The starting design is a 92-residue minibinder that lays three helices against a largely helical phage protein from Tatumella.

Target sequence: MRRNKQEKLTESVLGEAVISLLEVNAPLNGSTLANCIKHMITVEVNPERSHALCCALAEVKASLSSAREADSVKTSAIPAFKDIKKH

Starting design: PSPATIETIAIILGAIIQLFAGTQGKSPKERRAIRIAILADALHRLDQLPPLSPKDSKELAKVAKEVNEKAEKGDIPGAIKTAEEYIEKLKN

In silico complex, binder last:
């Protein structure tokens, strides 16, 4: 399957957020990365990039806590479990 | 630079590259899950390391920008080479 434009944007803006934190010597952790992306969303005027930033934010949040986006995350602490799907 | 600084830089540059390279040939849902796993691993490992100095952080930002641009264009070998050359330069 070929990557579509939206997925390319999501991958790109994740890198942009990391680079932005490095440029200003901000701490690089899950919280700061999420806050950086939130800020990028508030100033973004392109609807496709804004959507990609929202997707990126959701992925960062899922990577931190597994609290929300647990469809295939295996470091999810919650429930182990039971099984395979939700983790 | 300290070994911890080099490790931090390698994790950051490696994660940027993996976001593009680690998802080739997968479905959109699988690619999303892989990106989440890459981020979780990288951020967890970074939490165990001291922060970069201001100088190292700003220098890394320049390299990371080049790596991200190459990876975005599909030039994964070039992105890897850029990252490896920078890391090797730091060891000297």
């Amino acid at each position: 399957m070929r990557r579509n434009k939206q997925e390319k944007l999501t991958e790109s803006v994740l890198g942009e957020a990391v680079i932005s934190l490095l440029e200003v010597n901000a701490p690089l952790n899950g919280s700061t990365l999420a806050n950086c992306i939130k800020h990028m969303i508030t100033v973004e005027v392109n609807p496709e990039r804004s959507h990609a930033l929202c997707c990126a934010l959701a992925e960062v949040k899922a990577s931190l806590s597994s609290a929300r986006e647990a469809d295939s995350v295996k470091t999810s602490a919650i429930p182990a479990f039971k099984d395979i799907k939700k983790h | 630079p300290s070994p911890a600084t080099i490790e931090t830089i390698a994790i950051i540059l490696g994660a940027i590259i993996q976001l593009f390279a680690g998802t080739q040939g997968k479905s959109p849902k699988e690619r999303r899950a892989i990106r989440i796993a890459i981020l979780a691993d990288a951020l967890h490992r970074l939490d165990q390391l001291p922060p970069l100095s201001p100088k190292d952080s700003k220098e890394l930002a320049k390299v990371a920008k080049e790596v991200n641009e190459k990876a975005e264009k599909g030039d994964i070998p070039g992105a890897i080479k850029t990252a490896e050359e920078y890391i090797e330069k730091l060891k000297n």

The binder's first helix rests against target E11, S12, L14, L22 and L28. Its second helix forms salt bridges with target E7, E11 and E59, then runs hydrophobic side chains along the target surface around V60, S63 and L28. The third helix covers the target's I19, L22, E23 and N25 and makes a hydrogen bond to its S12.

Each candidate edits the binder and is compared with the best design so far. All structures and binding effects here are computed, and none has been tested in an experiment.

## Candidate 1: L43F

L43F puts an aromatic ring on the second helix, where leucine touches target N29 and G30. Predicted binding is about the same. The phenylalanine keeps both neighbors and also reaches target L33, but the added contact appears to be worth little, and leucine stays.

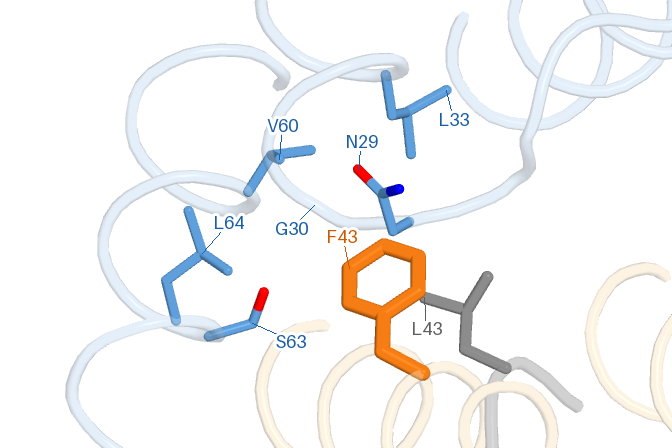
L43F, with the old side chain in gray, the new one in orange, and target residues including N29, G30 and L33 in blue. Each close-up shows one of several predicted models, with close polar atoms joined by dashes; the discussion ignores those that don't recur across predictions.

## Candidate 2: L39Y+L60K

Binder L39, on the second helix, sits among target L14, E59 and V60, while L60, on the third, leans on target L22. With tyrosine and lysine in their places, the candidate is predicted to bind worse.

The tyrosine adds a contact with target S63 and a hydrogen bond to E59, but the lysine only grazes target L22. The binder shifts, and its L19 and S57 lose their partners. Extra bulk at 39 or a charge against a hydrophobic patch at 60 could be responsible, and neither edit is kept.

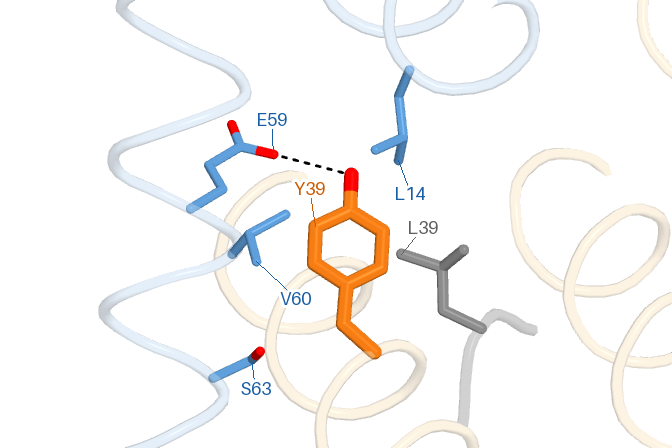
L39Y beside target L14, E59, V60 and S63.

## Candidate 3: L19K

L19K introduces a positive charge on the first helix, where leucine meets target L14. It underperforms in silico and is dropped. The lysine finds no lasting partner, and the binder moves, separating its I12 from target L22 and L28 and breaking the salt bridge from its R35 to target E11. New contacts along the second helix do not compensate. Target L14 probably needs a nonpolar neighbor.

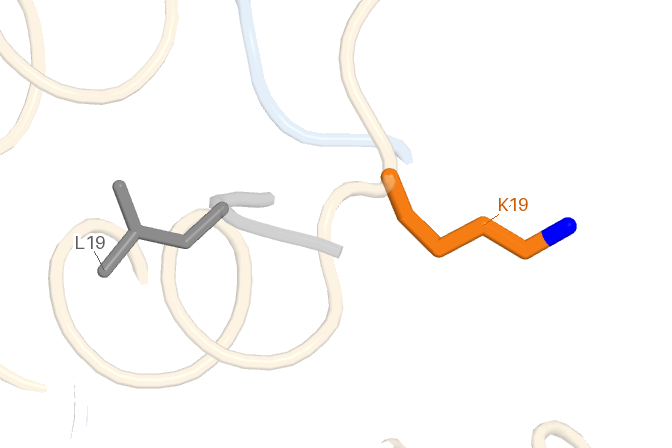
L19K, with the old binder overlaid on the new pose and no target residue near enough to draw.

## Candidate 4: S53D

Binder S53 lies in the loop before the third helix and just brushes target N25. Swapping it for aspartate leaves predicted binding essentially unchanged. The new side chain is equally peripheral, which likely explains why its charge matters so little. The edit is not carried forward.

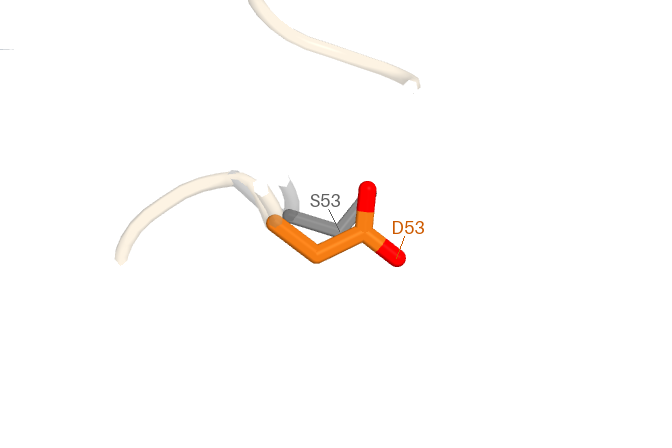
S53D, with the old binder overlaid on the new pose and no target residue within drawing range.

## Candidate 5: P54E+S57T

At the start of the third helix, binder P54 and S57 both touch target N25, and S57 hydrogen-bonds to the backbone of target L22. The edited pair performs about as well in silico as the original.

Glutamate still contacts target N25, while threonine rests against target L22 without the hydrogen bond. As the binder shifts, its I12 loses target L22, its I16 gains V18 and its P28 gains E7. These exchanges may cancel out, and the starting design stays.

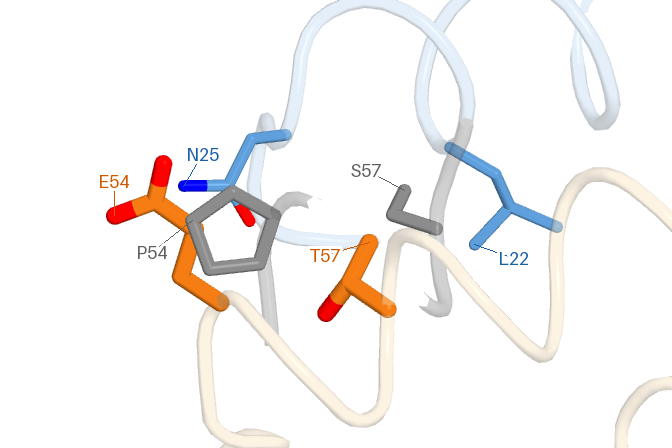
P54E+S57T near target L22 and N25.

## Candidate 6: I12M+P54G

I12M lengthens a first-helix side chain that touches target L22 and L28, and P54G removes the proline beside target N25. Predicted binding is weaker, so both are discarded. Methionine keeps the same partners, whereas glycine hardly reaches N25. Both replacements are more flexible and may cost more to hold in place, though their effects cannot be separated here.

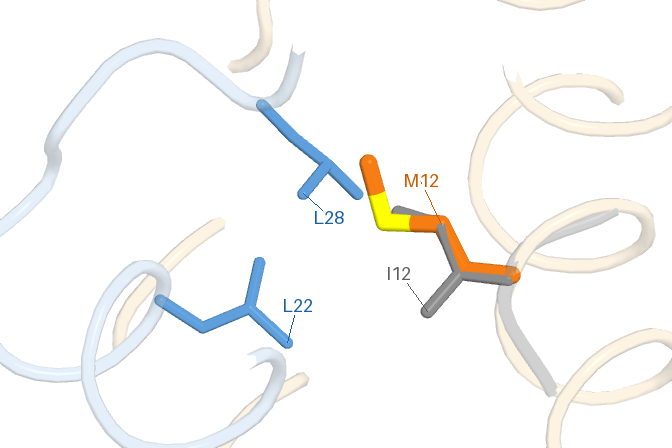
I12M against target L22 and L28, with the old binder overlaid on the new pose.

## Candidate 7: K29R+L46V

Both edits are conservative changes on the second helix, where K29 has no stable target partner and L46 touches target L28. They make no clear difference to predicted binding and are not kept. Arginine remains uninvolved, valine still reaches L28, and the backbone of binder E72 gains a hydrogen bond to target K8. A smaller aliphatic residue seems sufficient at 46.

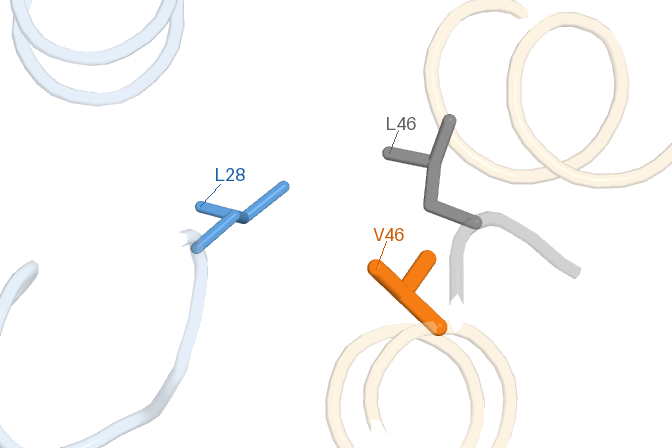
L46V next to target L28.

## Candidate 8: F20Y+S53N

F20Y adds a hydroxyl to a first-helix ring lying against target E11 and S12, and S53N changes the loop residue that skims target N25. The candidate is predicted to bind about equally well. Tyrosine holds on to E11 but loses S12, and asparagine stays at the fringe. Both positions appear to tolerate similar side chains, and the originals remain.

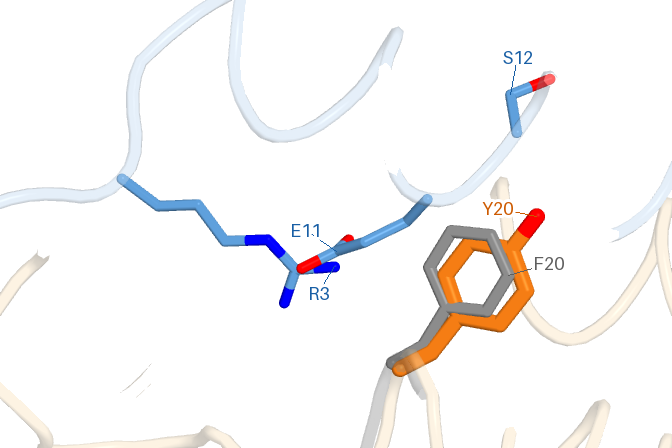
F20Y with target R3, E11 and S12.

## Candidate 9: N68H

On the third helix, N68H replaces an asparagine that contacts target I19. This candidate is predicted to bind better and becomes the best design so far.

Histidine keeps I19, spreads across target S12 and G15, and hydrogen-bonds to the backbone of S12. Binder R35 also settles against target E59. Glycine has no side chain, so target G15 leaves a shallow hollow on its helix. A flat ring with polar nitrogens plausibly suits that spot, filling the space while bonding to the backbone beside it.

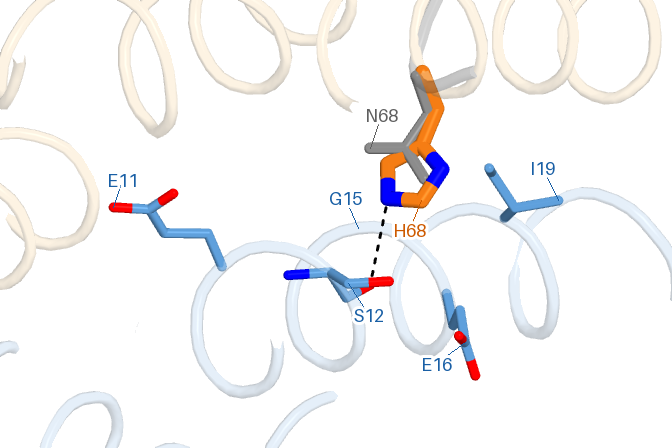
N68H near target S12, G15 and I19, with the old binder overlaid on the new pose.

## Candidate 10: I36H

With H68 in place, I36H alters a second-helix residue that touches target E59, A62 and S63. The result is a tie in silico. Histidine retains only S63, and binder R35 and L39 lose packing with target E59. Binder R31 trades its salt bridge to target E7 for simple contact. Gains between binder T23 and target E11, and binder P28 and target E7, may offset the losses. Isoleucine stays.

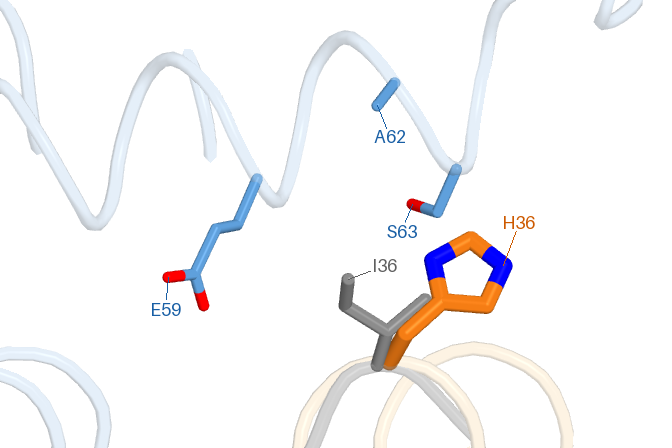
I36H beside target E59, A62 and S63, with the old binder overlaid on the new pose.

## Candidate 11: A33Q+L46F

This pair enlarges two second-helix residues: A33, which makes no consistent target contact, and L46, the neighbor of target L28. It underperforms the best design so far in silico and is set aside. Glutamine gains no partner and phenylalanine still touches L28, so the contacts do not explain the loss. Since valine was tolerated at 46, the ring may be too bulky, but A33Q could also be responsible.

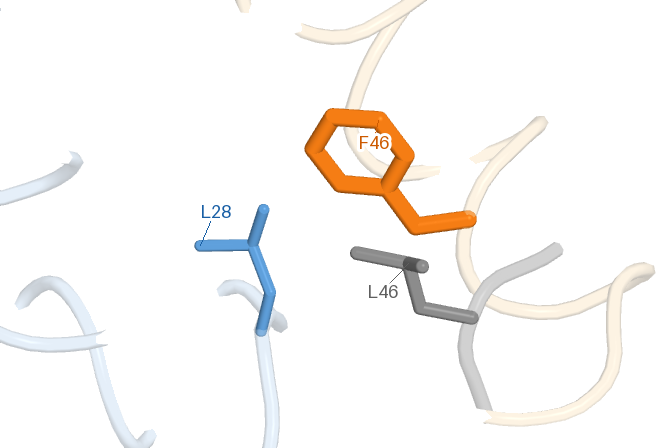
L46F next to target L28.

## Candidate 12: R35Y

Binder R35, on the second helix, forms salt bridges with target E11 and E59. Replacing it with tyrosine weakens predicted binding. The tyrosine has no persistent contact, and the binder repositions, taking its I12 away from target L22 and L28. Binder R32 takes over from R31 in pairing with target E7. Losing the positive charge between two glutamates is the likely cause, and arginine is retained.

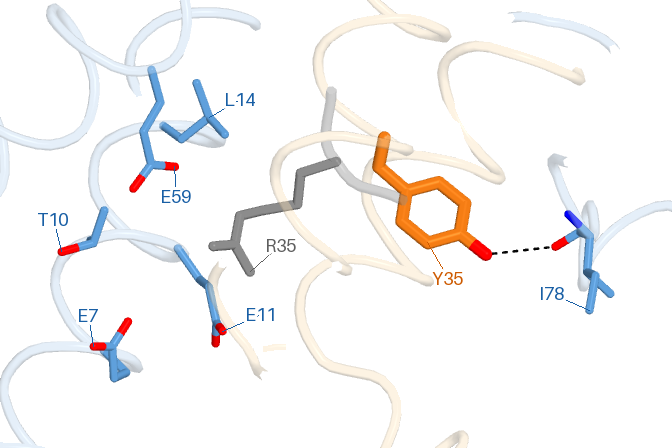
R35Y with target residues including T10, E11, L14 and E59.

## Candidate 13: G22L+E72K

G22L adds a side chain at a first-helix position with no regular target contact. E72K reverses the charge of a third-helix residue that hydrogen-bonds to target S12. Together they outperform the best design so far in silico, and both are carried forward alongside N68H.

The new leucine stays off the target, while the backbone of binder K72 hydrogen-bonds to target K8. Binder L19 and R35 gain contact with target E11, and R35 also meets T10, although binder R31 loses its salt bridge to target E7. Leucine may steady the helix, and lysine may suit the glutamate-rich target surface, but neither edit is tested alone.

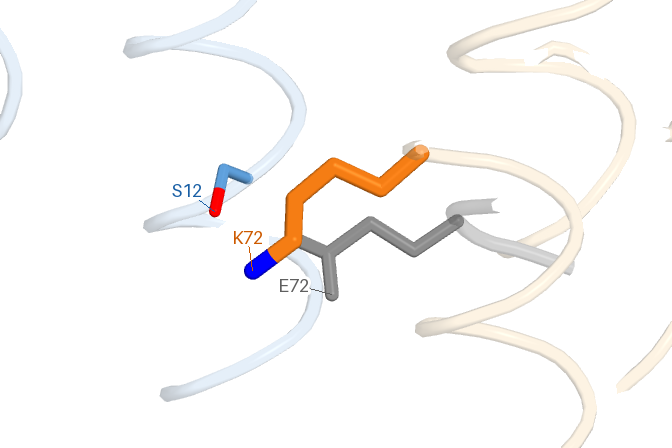
E72K near target S12.

## Candidate 14: R35F

Binder R35 now lies against target T10, E11 and E59 and still forms salt bridges with both glutamates. With phenylalanine there, predicted binding is far weaker, and the edit is rejected. The ring touches all the same residues and adds target L14, but it cannot form salt bridges. Taken with R35Y, this suggests that the site depends on charge, and that filling the space is not enough.

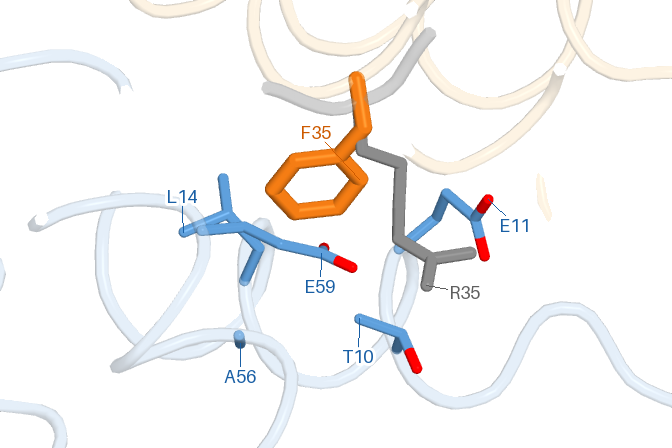
R35F among target T10, E11, L14, A56 and E59.

## Candidate 15: K65E

K65E reverses the charge of a third-helix lysine that lies along target I19 and pairs with target E23. Predicted binding holds roughly level. The glutamate loses both interactions and sits near the like charge of E23, while binder F20 gains target K8 and binder A83 gains target F81. Those contacts may compensate, or this salt bridge may simply contribute little. Lysine stays.

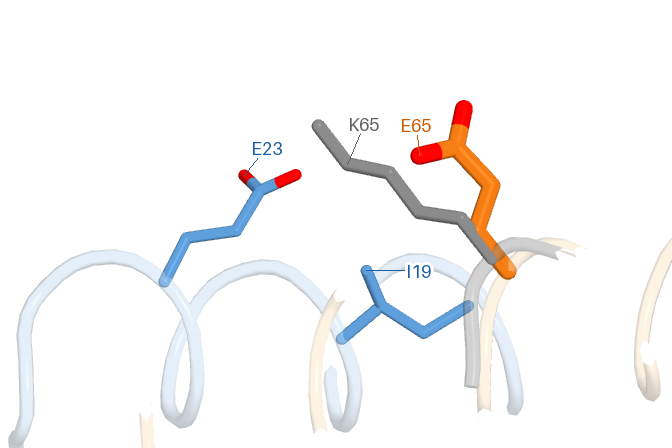
K65E beside target I19 and E23.

## Candidate 16: S57N

S57N changes the third-helix serine that hydrogen-bonds to the backbone of target L22. The candidate is predicted to bind much as before and is not adopted. Asparagine gives up the bond and instead rests against target L22 and N25. As with threonine earlier, ordinary contact seems able to stand in for it.

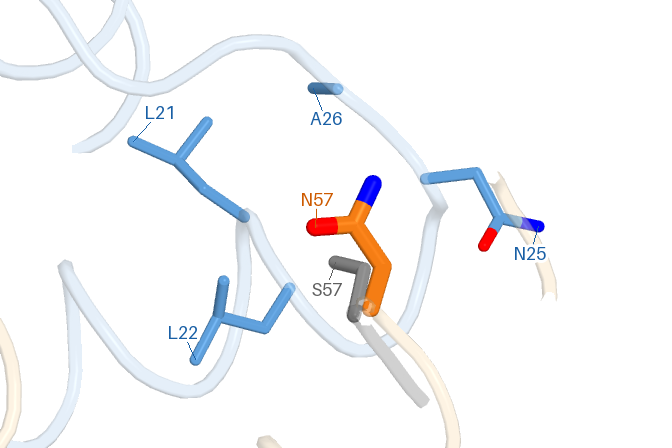
S57N with target L21, L22, N25 and A26.

## What this target wants

The best design overall is candidate 13, which carries G22L+N68H+E72K. It is predicted to bind far better than the starting design, and its interface is modeled with confidence.

Final design: PSPATIETIAIILGAIIQLFALTQGKSPKERRAIRIAILADALHRLDQLPPLSPKDSKELAKVAKEVHEKAKKGDIPGAIKTAEEYIEKLKN

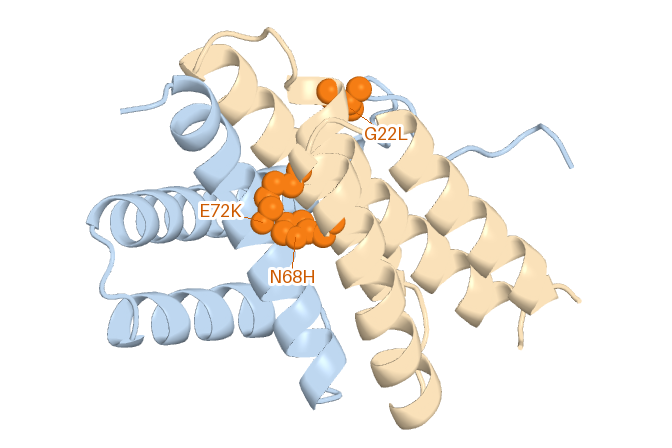
The final complex, with the target in pale blue, the binder in pale orange and the side chains that differ from the start as orange spheres.

The predictions most clearly favor arginine at binder position 35, between target E11 and E59. They also favor histidine at 68, covering target G15 and bonding to the backbone of S12, and a hydrophobic residue such as leucine at 19, against target L14. Leucine at binder position 22 and lysine at 72 are favored as a pair.

Around these, the models prefer to keep aliphatic side chains at binder positions 12, 39, 46 and 60, facing target L14, L22, L28 and V60, although that evidence comes from paired edits. Binder positions 20, 29, 36, 43, 53, 57 and 65 accept the substitutions tried without a clear gain or loss.

The predictions argue against aromatic residues at 35 and lysine at 19, and against the combinations L39Y+L60K, I12M+P54G and A33Q+L46F. Extra contacts alone do not reliably improve predicted binding, so a larger side chain is a poor trade if it gives up the charge or hydrophobic fit that its patch of the target favors.